Researcher: A tyrosine on one of the target's strands lies amid the site. What protein is this, and what is set against it?

Modeller: The target is a MerR HTH family regulatory protein from Gemmiger formicilis, possibly a single domain of it, and the design is a helical minibinder of 94 residues. All structures and changes in binding here are computed, and none is measured.

Researcher: The target reads: MPEDMKKLFQITEAARACSLSRSTLLRLEEKGLLTPAYTAPDSGRRYYDNHNVARIIQIEKLKAMGLC

The starting binder reads: SEEERERAREKRILHRVMGVLHAEFRRAGVGDDERADIVSKIAPLIADFAVRQGLSPEDAGRVARELARALLRERPASLAEAVRFIRRELRRRA

Structure prediction before any mutation:
């Protein structure tokens, strides 16, 4: 099993894991910088995996360095 | 590449499992919040099983449907009990 399929986070859990707000995650998605591992079609509820969390952290690191 | 094909298969399996679990629990009247909590915990377990067993996305969906229905019949008293039930069922099927 790829490591990134071992755990799923709902948006509040993912935001907490990254020390960010839910709004920030939604803006990253709107900008095309983040795609949740799954989005439920009936409710729109987003699920994030470990790959998503790693990607968010990478983006925030690059922003702090002034690179994006 | 072979690695890219395998990752694509794993994504298809996860998507199929998630879709089936949501549909089954919604049909059974499980509310949105409870459904999200259950699915977030058991879908990775089922998807991991399906990948390790070499199942197609279609067969992974069939397993997910069977497990969802078994869980609904079991009527566990807590999320922790639901997860333990699913782990036990997956071990039996391995």
């Amino acid at each position: 099993m790829p490591e990134d399929m071992k755990k799923l986070f709902q948006i509040t859990e993912a935001a907490r894991a990254c020390s960010l707000s839910r709004s920030t995650l939604l803006r990253l998605e709107e900008k095309g910088l983040l795609t949740p591992a799954y989005t439920a079609p009936d409710s729109g509820r987003r699920y994030y995996d470990n790959h998503n969390v790693a990607r968010i952290i990478q983006i925030e690191k690059l922003k702090a360095m002034g690179l994006c | 590449s072979e690695e890219e094909r395998e990752r694509a298969r794993e994504k298809r399996i996860l998507h199929r499992v998630m879709g089936v679990l949501h549909a089954e629990f919604r049909r059974a009247g499980v509310g949105d919040d409870e459904r999200a909590d259950i699915v977030s915990k058991i879908a990775p377990l089922i998807a991991d099983f399906a990948v390790r067993q070499g199942l197609s996305p279609e067969d992974a969906g069939r397993v997910a449907r069977e497990l969802a229905r078994a869980l609904l019949r079991e009527r566990p008293a807590s999320l922790a009990e639901a997860v333990r039930f699913i782990r036990r069922e997956l071990r039996r099927r391995a």

How do they meet?

Modeller: That tyrosine is the target's Tyr47. From the binder's first helix, Met18 rests against it and against the target's Leu8 and Tyr38, while His22 hydrogen-bonds to it. The second helix lays Ala36 and Ser40 against the same ring. Nearby, the target's Asp42 and Arg45 form salt bridges with the binder.

Researcher: What happens with Asp32→Ile/Asp33→Val in the binder's second helix?

Modeller: The predicted loss is large. Asp33 forms a salt bridge with the target's Arg45, and Asp32 grazes Ser43 and Arg45. With both acids replaced, the candidate has no reliable placement. Hydrophobic side chains probably suit this charged patch poorly, though the two substitutions cannot be judged separately.

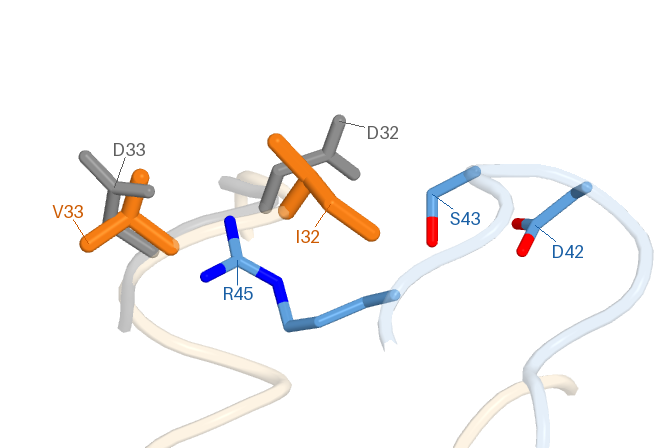
Asp32→Ile/Asp33→Val laid onto the earlier pose near Asp42, Ser43 and Arg45, with old side chains gray, new ones orange and target residues blue. Only one of the repeated predictions is pictured each time, with dashes for its possible hydrogen bonds; the text goes by what most predictions agree on, which may be fewer bonds.

Researcher: And Arg35→Tyr/Asp48→Thr, along the same helix?

Modeller: This candidate is far less likely to bind, by the model. Arg35 pairs with the target's Asp42, whereas Asp48 has no steady partner. No convincing complex emerges after the change. The missing positive charge is the natural suspect, but neither substitution appears alone.

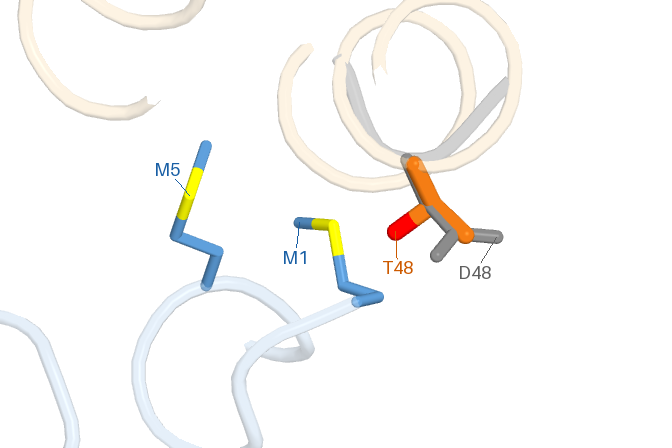
Asp48→Thr overlaid on the earlier pose, with the target's Met1 and Met5.

Researcher: How does Gly19→Thr/Ala36→Glu fare?

Modeller: It brings a large predicted loss. Gly19, in the first helix, only brushes the target's Tyr38, but Ala36 sits against Arg45 and Tyr47. The candidate's position becomes uncertain. Glutamate might seem a good partner for the arginine, yet it may be too long for that space; the threonine could also contribute.

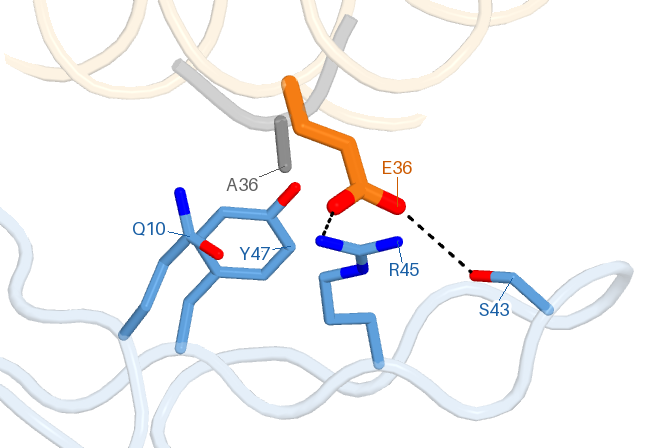
Ala36→Glu among the target's Gln10, Ser43, Arg45 and Tyr47.

Researcher: What about His22→Tyr/Asp48→Ser?

Modeller: Binding becomes much less likely, by the model. His22 both leans on and hydrogen-bonds to the target's Tyr47, while Asp48 makes no lasting contact. The candidate finds no dependable pose. Tyrosine keeps a ring but puts its polar group farther out, which may spoil the fit, although the serine cannot be cleared.

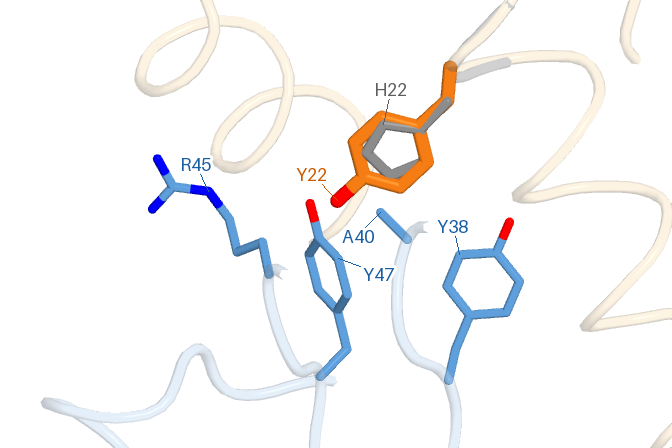
His22→Tyr set onto the earlier pose beside the target's Tyr38, Ala40, Arg45 and Tyr47.

Researcher: What does Leu14→Gln/Arg26→Ala do in the first helix?

Modeller: The prediction is a heavy loss. Leu14 lightly touches the target's Ala37, and Arg26 lies against Asp42 in a salt bridge. Without them the binder cannot be placed with confidence. The pair removes both a hydrophobic surface and a charge, and either might matter.

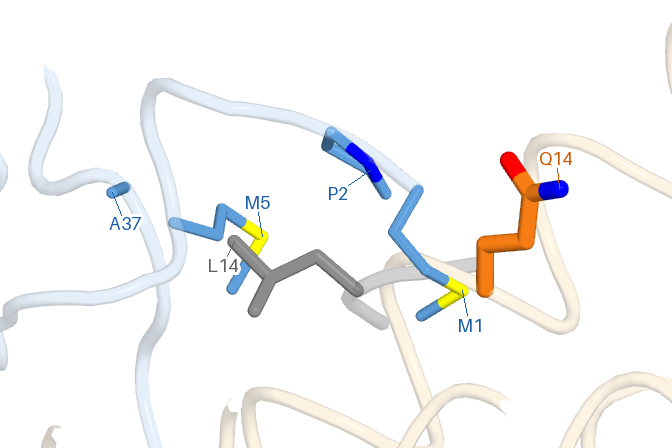
Leu14→Gln near the target's Met1, Pro2, Met5 and Ala37.

Researcher: And Phe25→Leu?

Modeller: That is a predicted gain. Neither side chain at this first-helix position holds a steady contact with the target, so the contacts do not explain it. Leucine might let the binder's own helices settle differently, but that is conjecture. The candidate becomes the running best.

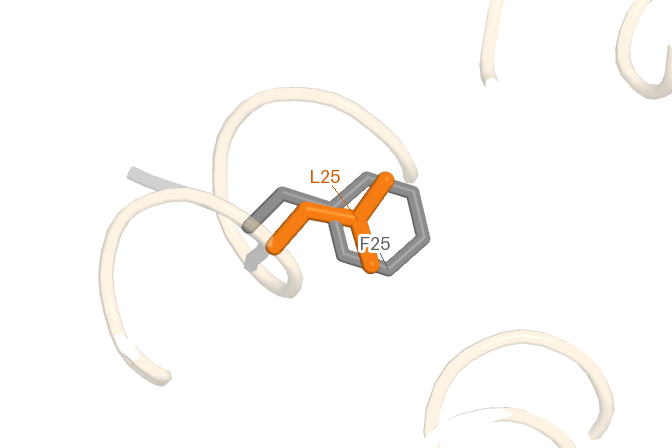
Phe25→Leu, with no target residue close enough to be drawn.

Researcher: With Leu25 in place, what comes of Ala36→Asn?

Modeller: A large predicted loss follows. Alanine's methyl group nestles against the target's Arg45 and Tyr47, and with asparagine no trustworthy pose remains. This substitution stands alone, so it shows that the position is sensitive. As with glutamate, the likely trouble is a bigger side chain where the helix approaches the target closely.

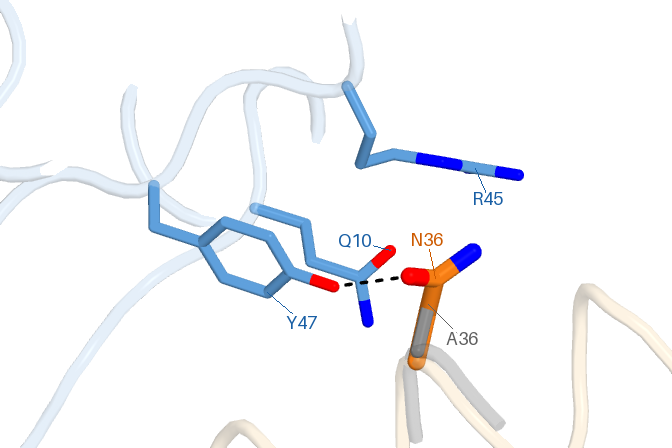
Ala36→Asn beside the target's Gln10, Arg45 and Tyr47.

Researcher: How about Asp48→Glu?

Modeller: Predicted binding is essentially unchanged. Aspartate has no steady partner, and the longer glutamate just reaches the target's Met1 and Pro2. Such glancing contact apparently adds little, and the running best keeps Asp48.

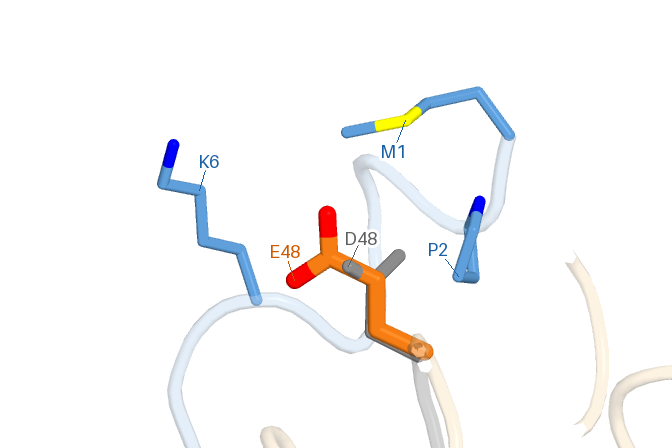
Asp48→Glu near the target's Met1, Pro2 and Lys6.

Researcher: What is the result of Gly19→Asp?

Modeller: The design is more likely to bind, by the model. Glycine hardly reaches the target's Tyr38, whereas aspartate rests against it and forms a hydrogen bond. A short acid can accept a bond from a tyrosine hydroxyl, and replacing glycine may also steady the helix. Asp19 joins Leu25 in the running best.

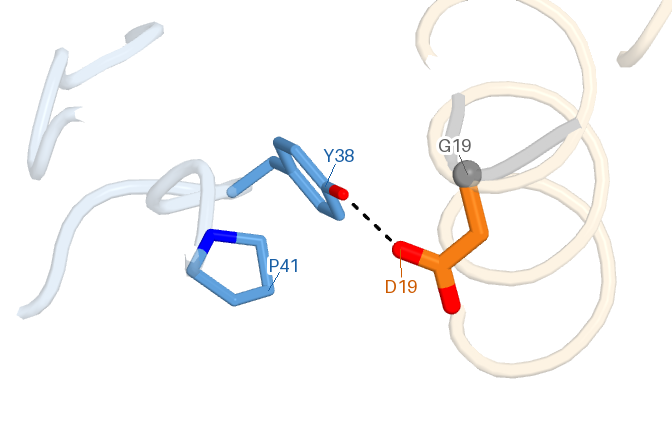
Gly19→Asp with the target's Tyr38 and Pro41.

Researcher: And Glu10→Asn/Arg26→Lys, both in the first helix?

Modeller: The model sees no real change. Glu10 sits near the target's like-charged Asp4, while the neutral asparagine lies against Met5. Lys26 preserves the salt bridge to Asp42, suggesting that either positive side chain can serve, though opposing effects could cancel. Neither substitution is carried forward.

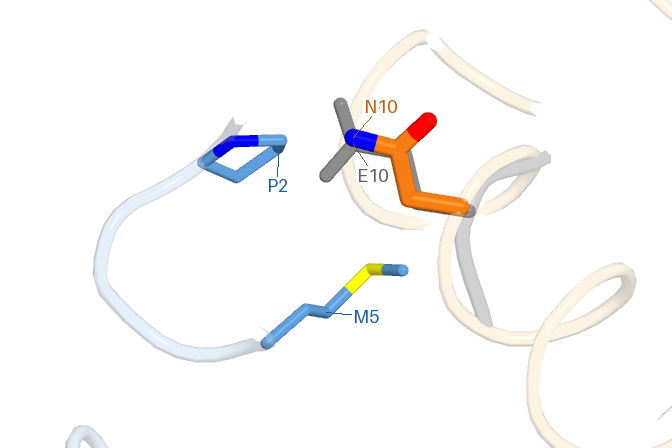
Glu10→Asn near the target's Pro2 and Met5.

Researcher: What follows from His15→Leu/Ala36→Leu?

Modeller: The candidate suffers a large predicted loss. His15 hydrogen-bonds to the backbone of the target's Ala37 and touches Tyr38, and Ala36 fits against Arg45 and Tyr47. With the leucines, the pose is unresolved. Leucine cannot make that hydrogen bond, but crowding at position 36 could be enough, since larger side chains fare badly there whether charged, polar or hydrophobic.

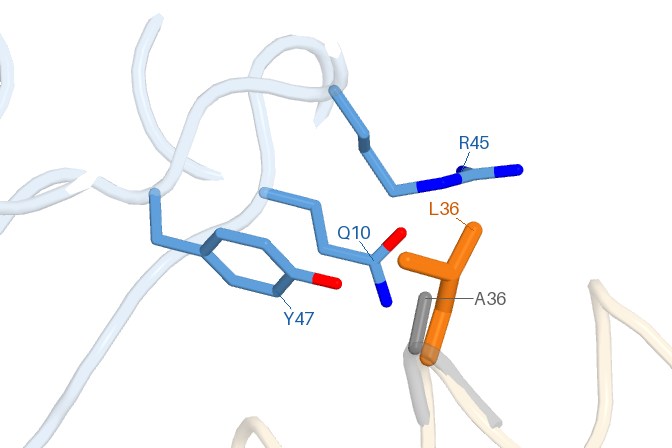
Ala36→Leu superposed on the earlier pose by the target's Gln10, Arg45 and Tyr47.

Researcher: What about Ala47→Leu/Arg65→Leu, in the binder's second and third helices?

Modeller: Together they give a predicted gain. The binder's Ala47 only skims the target's Met5, while Leu47 lies against Lys6, whose long hydrocarbon stem can suit a leucine. Elsewhere, the binder's Glu10 gains a salt bridge to Lys6, Asp48 comes to rest on that lysine, and Val39 meets the target's Tyr47. Position 65 has no steady target contact either way, but the credit cannot be divided. Both leucines enter the running best.

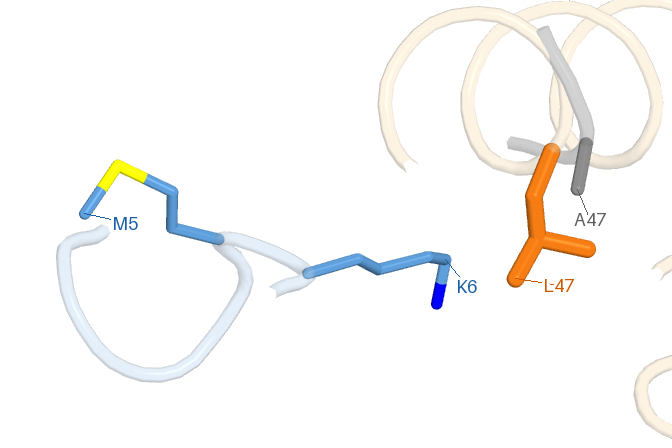
Ala47→Leu beside the target's Met5 and Lys6.

Researcher: How does Arg26→Ala behave alone?

Modeller: It leaves the design far less likely to bind, by the model. Arginine's contact and salt bridge with the target's Asp42 are beyond alanine's reach, and no reliable complex is found. Taken with the tolerated lysine, this points to a need for a long, positive side chain. It could also account for the earlier loss alongside Gln14.

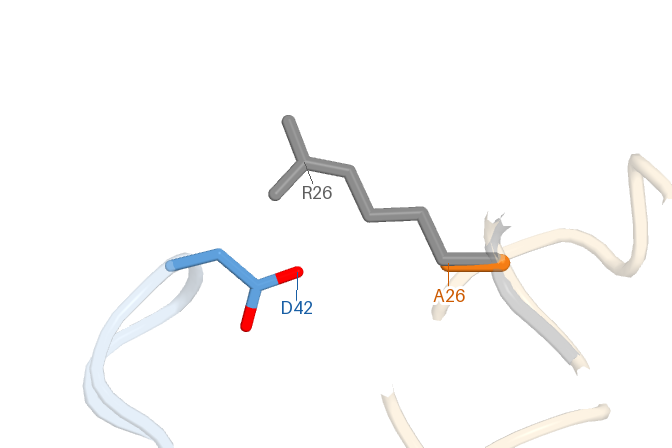
Arg26→Ala laid onto the earlier pose opposite the target's Asp42.

Researcher: And Leu14→Ala/Pro44→Leu?

Modeller: The model predicts a large loss. In the running best, Leu14 touches the target's Leu8 and Ala37, and Pro44, in the second helix, fits against the loop of Lys6, Lys7 and Leu8. The candidate has no clear docking position. One side chain shrinks and the other grows around Leu8, so a gap, a clash or both may be responsible.

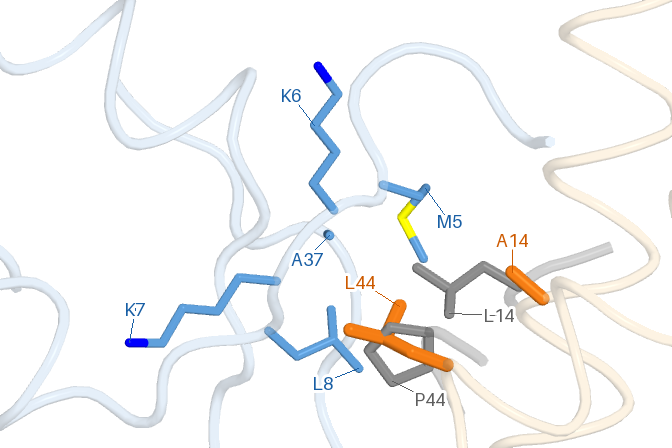
Leu14→Ala/Pro44→Leu with the target's Met5, Lys6, Lys7, Leu8 and Ala37.

Researcher: What does Met18→Leu do?

Modeller: It causes a large predicted loss. Methionine spans the target's Leu8, Tyr38 and Tyr47, but leucine keeps only Tyr38. The pose shifts, and the binder's His22 loses its own contact with Tyr38. Hydrophobicity alone seems insufficient: methionine's flexible, unbranched chain probably reaches where a branched one cannot.

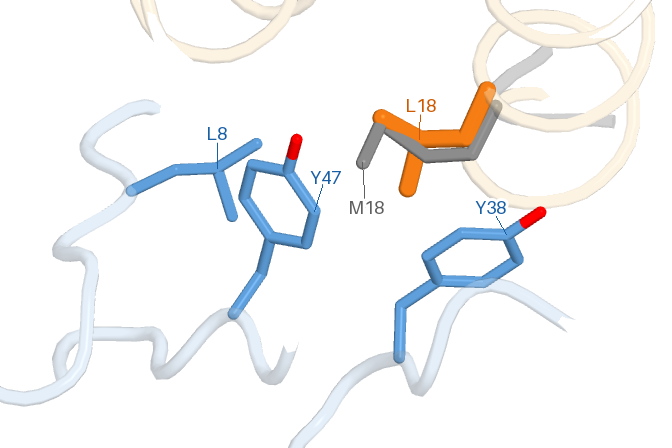
Met18→Leu among the target's Leu8, Tyr38 and Tyr47.

Researcher: And Leu14→Ala/Met18→Lys?

Modeller: This one is much less likely to bind, by the model. Leu14 and Met18 together cover the target's Leu8, Ala37, Tyr38 and Tyr47, and no credible pose survives their replacement. Lysine is unbranched too, but would bring a charge into a largely hydrophobic patch. The shortened side chain at 14 may share the blame.

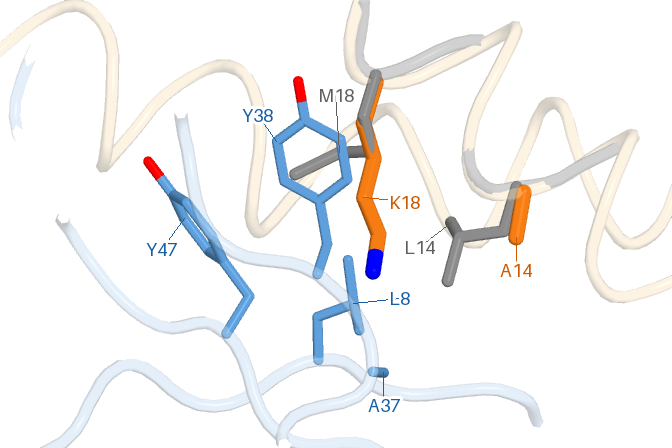
Leu14→Ala/Met18→Lys overlaid on the earlier pose, with the target's Leu8, Ala37, Tyr38 and Tyr47.

Researcher: How does Val39→Tyr turn out in the second helix?

Modeller: It is a predicted loss, of moderate size. Both side chains touch the target's Tyr47, but the surroundings rearrange. The binder's Met18 loses Tyr47, and Asp19 and His22 no longer lie against Tyr38. His22 picks up Pro41 and Asp42, while the binder's Asp32 comes near the like-charged Asp42. The bulky ring seems to nudge the first helix out of place.

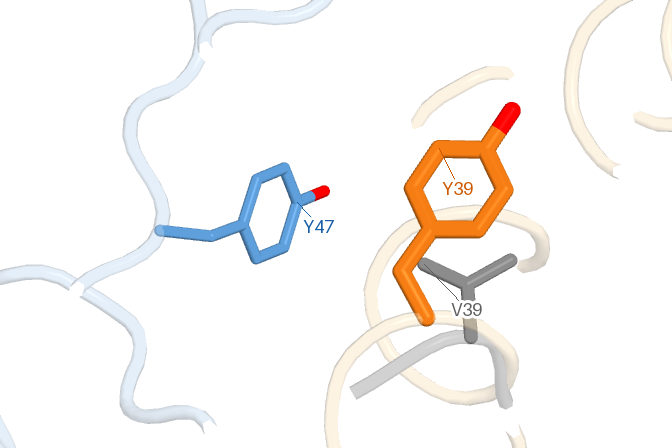
Val39→Tyr beside the target's Tyr47.

Researcher: What about Leu14→Phe/His22→Lys?

Modeller: The predicted loss is severe. Leu14 meets the target's Leu8 and Ala37, while His22 touches both tyrosines and hydrogen-bonds to Tyr47. The candidate cannot be positioned reliably. Phenylalanine may crowd its site, and lysine lacks histidine's compact ring, but their effects are not separable.

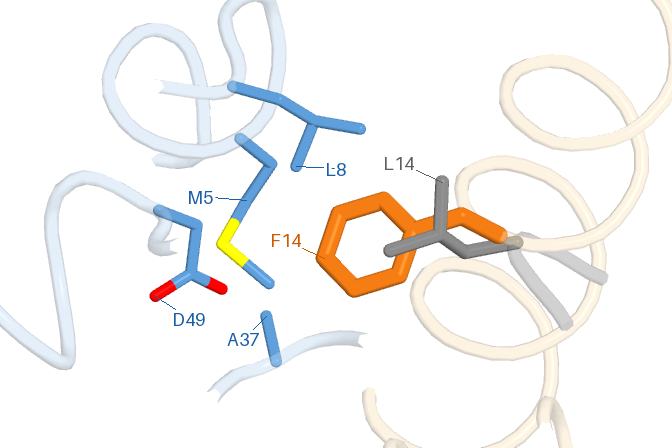
Leu14→Phe near the target's Met5, Leu8, Ala37 and Asp49.

Researcher: Which design is best overall?

Modeller: The one carrying Gly19→Asp/Phe25→Leu/Ala47→Leu/Arg65→Leu. It is far more likely to bind than the starting design, by the model, and its interface is predicted with confidence.

Its sequence is: SEEERERAREKRILHRVMDVLHAELRRAGVGDDERADIVSKIAPLILDFAVRQGLSPEDAGRVALELARALLRERPASLAEAVRFIRRELRRRA

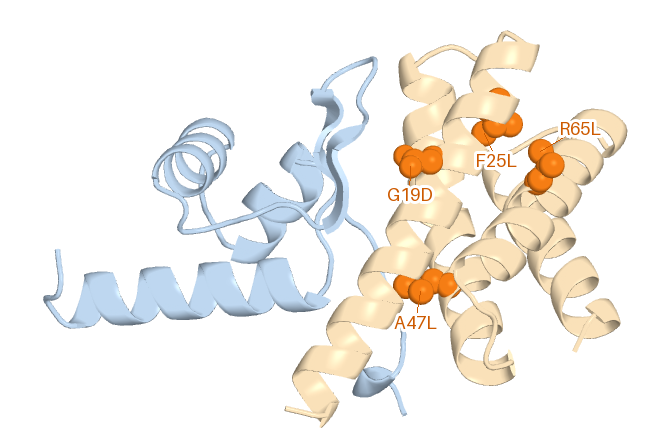
The whole final complex, with the target pale blue, the binder pale orange and side chains that differ from the start as orange spheres.

Researcher: So what does this target want from a binder?

Modeller: The predictions favor a close fit around the target's Leu8, Tyr38 and Tyr47. On the binder, that means flexible, hydrophobic methionine at 18, a short hydrogen-bonding acid at 19, tiny alanine at 36 and compact valine at 39. They also favor a long, positive side chain at 26, facing the target's Asp42.

The binder's Leu14, His15, His22 and Pro44 look worth keeping, as do Arg35 opposite Asp42 and the acids at 32 and 33 opposite Arg45, although all of these change only in pairs. Leu47, against the target's Lys6, is favored together with Leu65, and Leu25 helps without a steady target contact.

The predictions count against branching or charge at 18, a missing positive charge at 26, anything larger than alanine at 36, and a bulky ring at 39.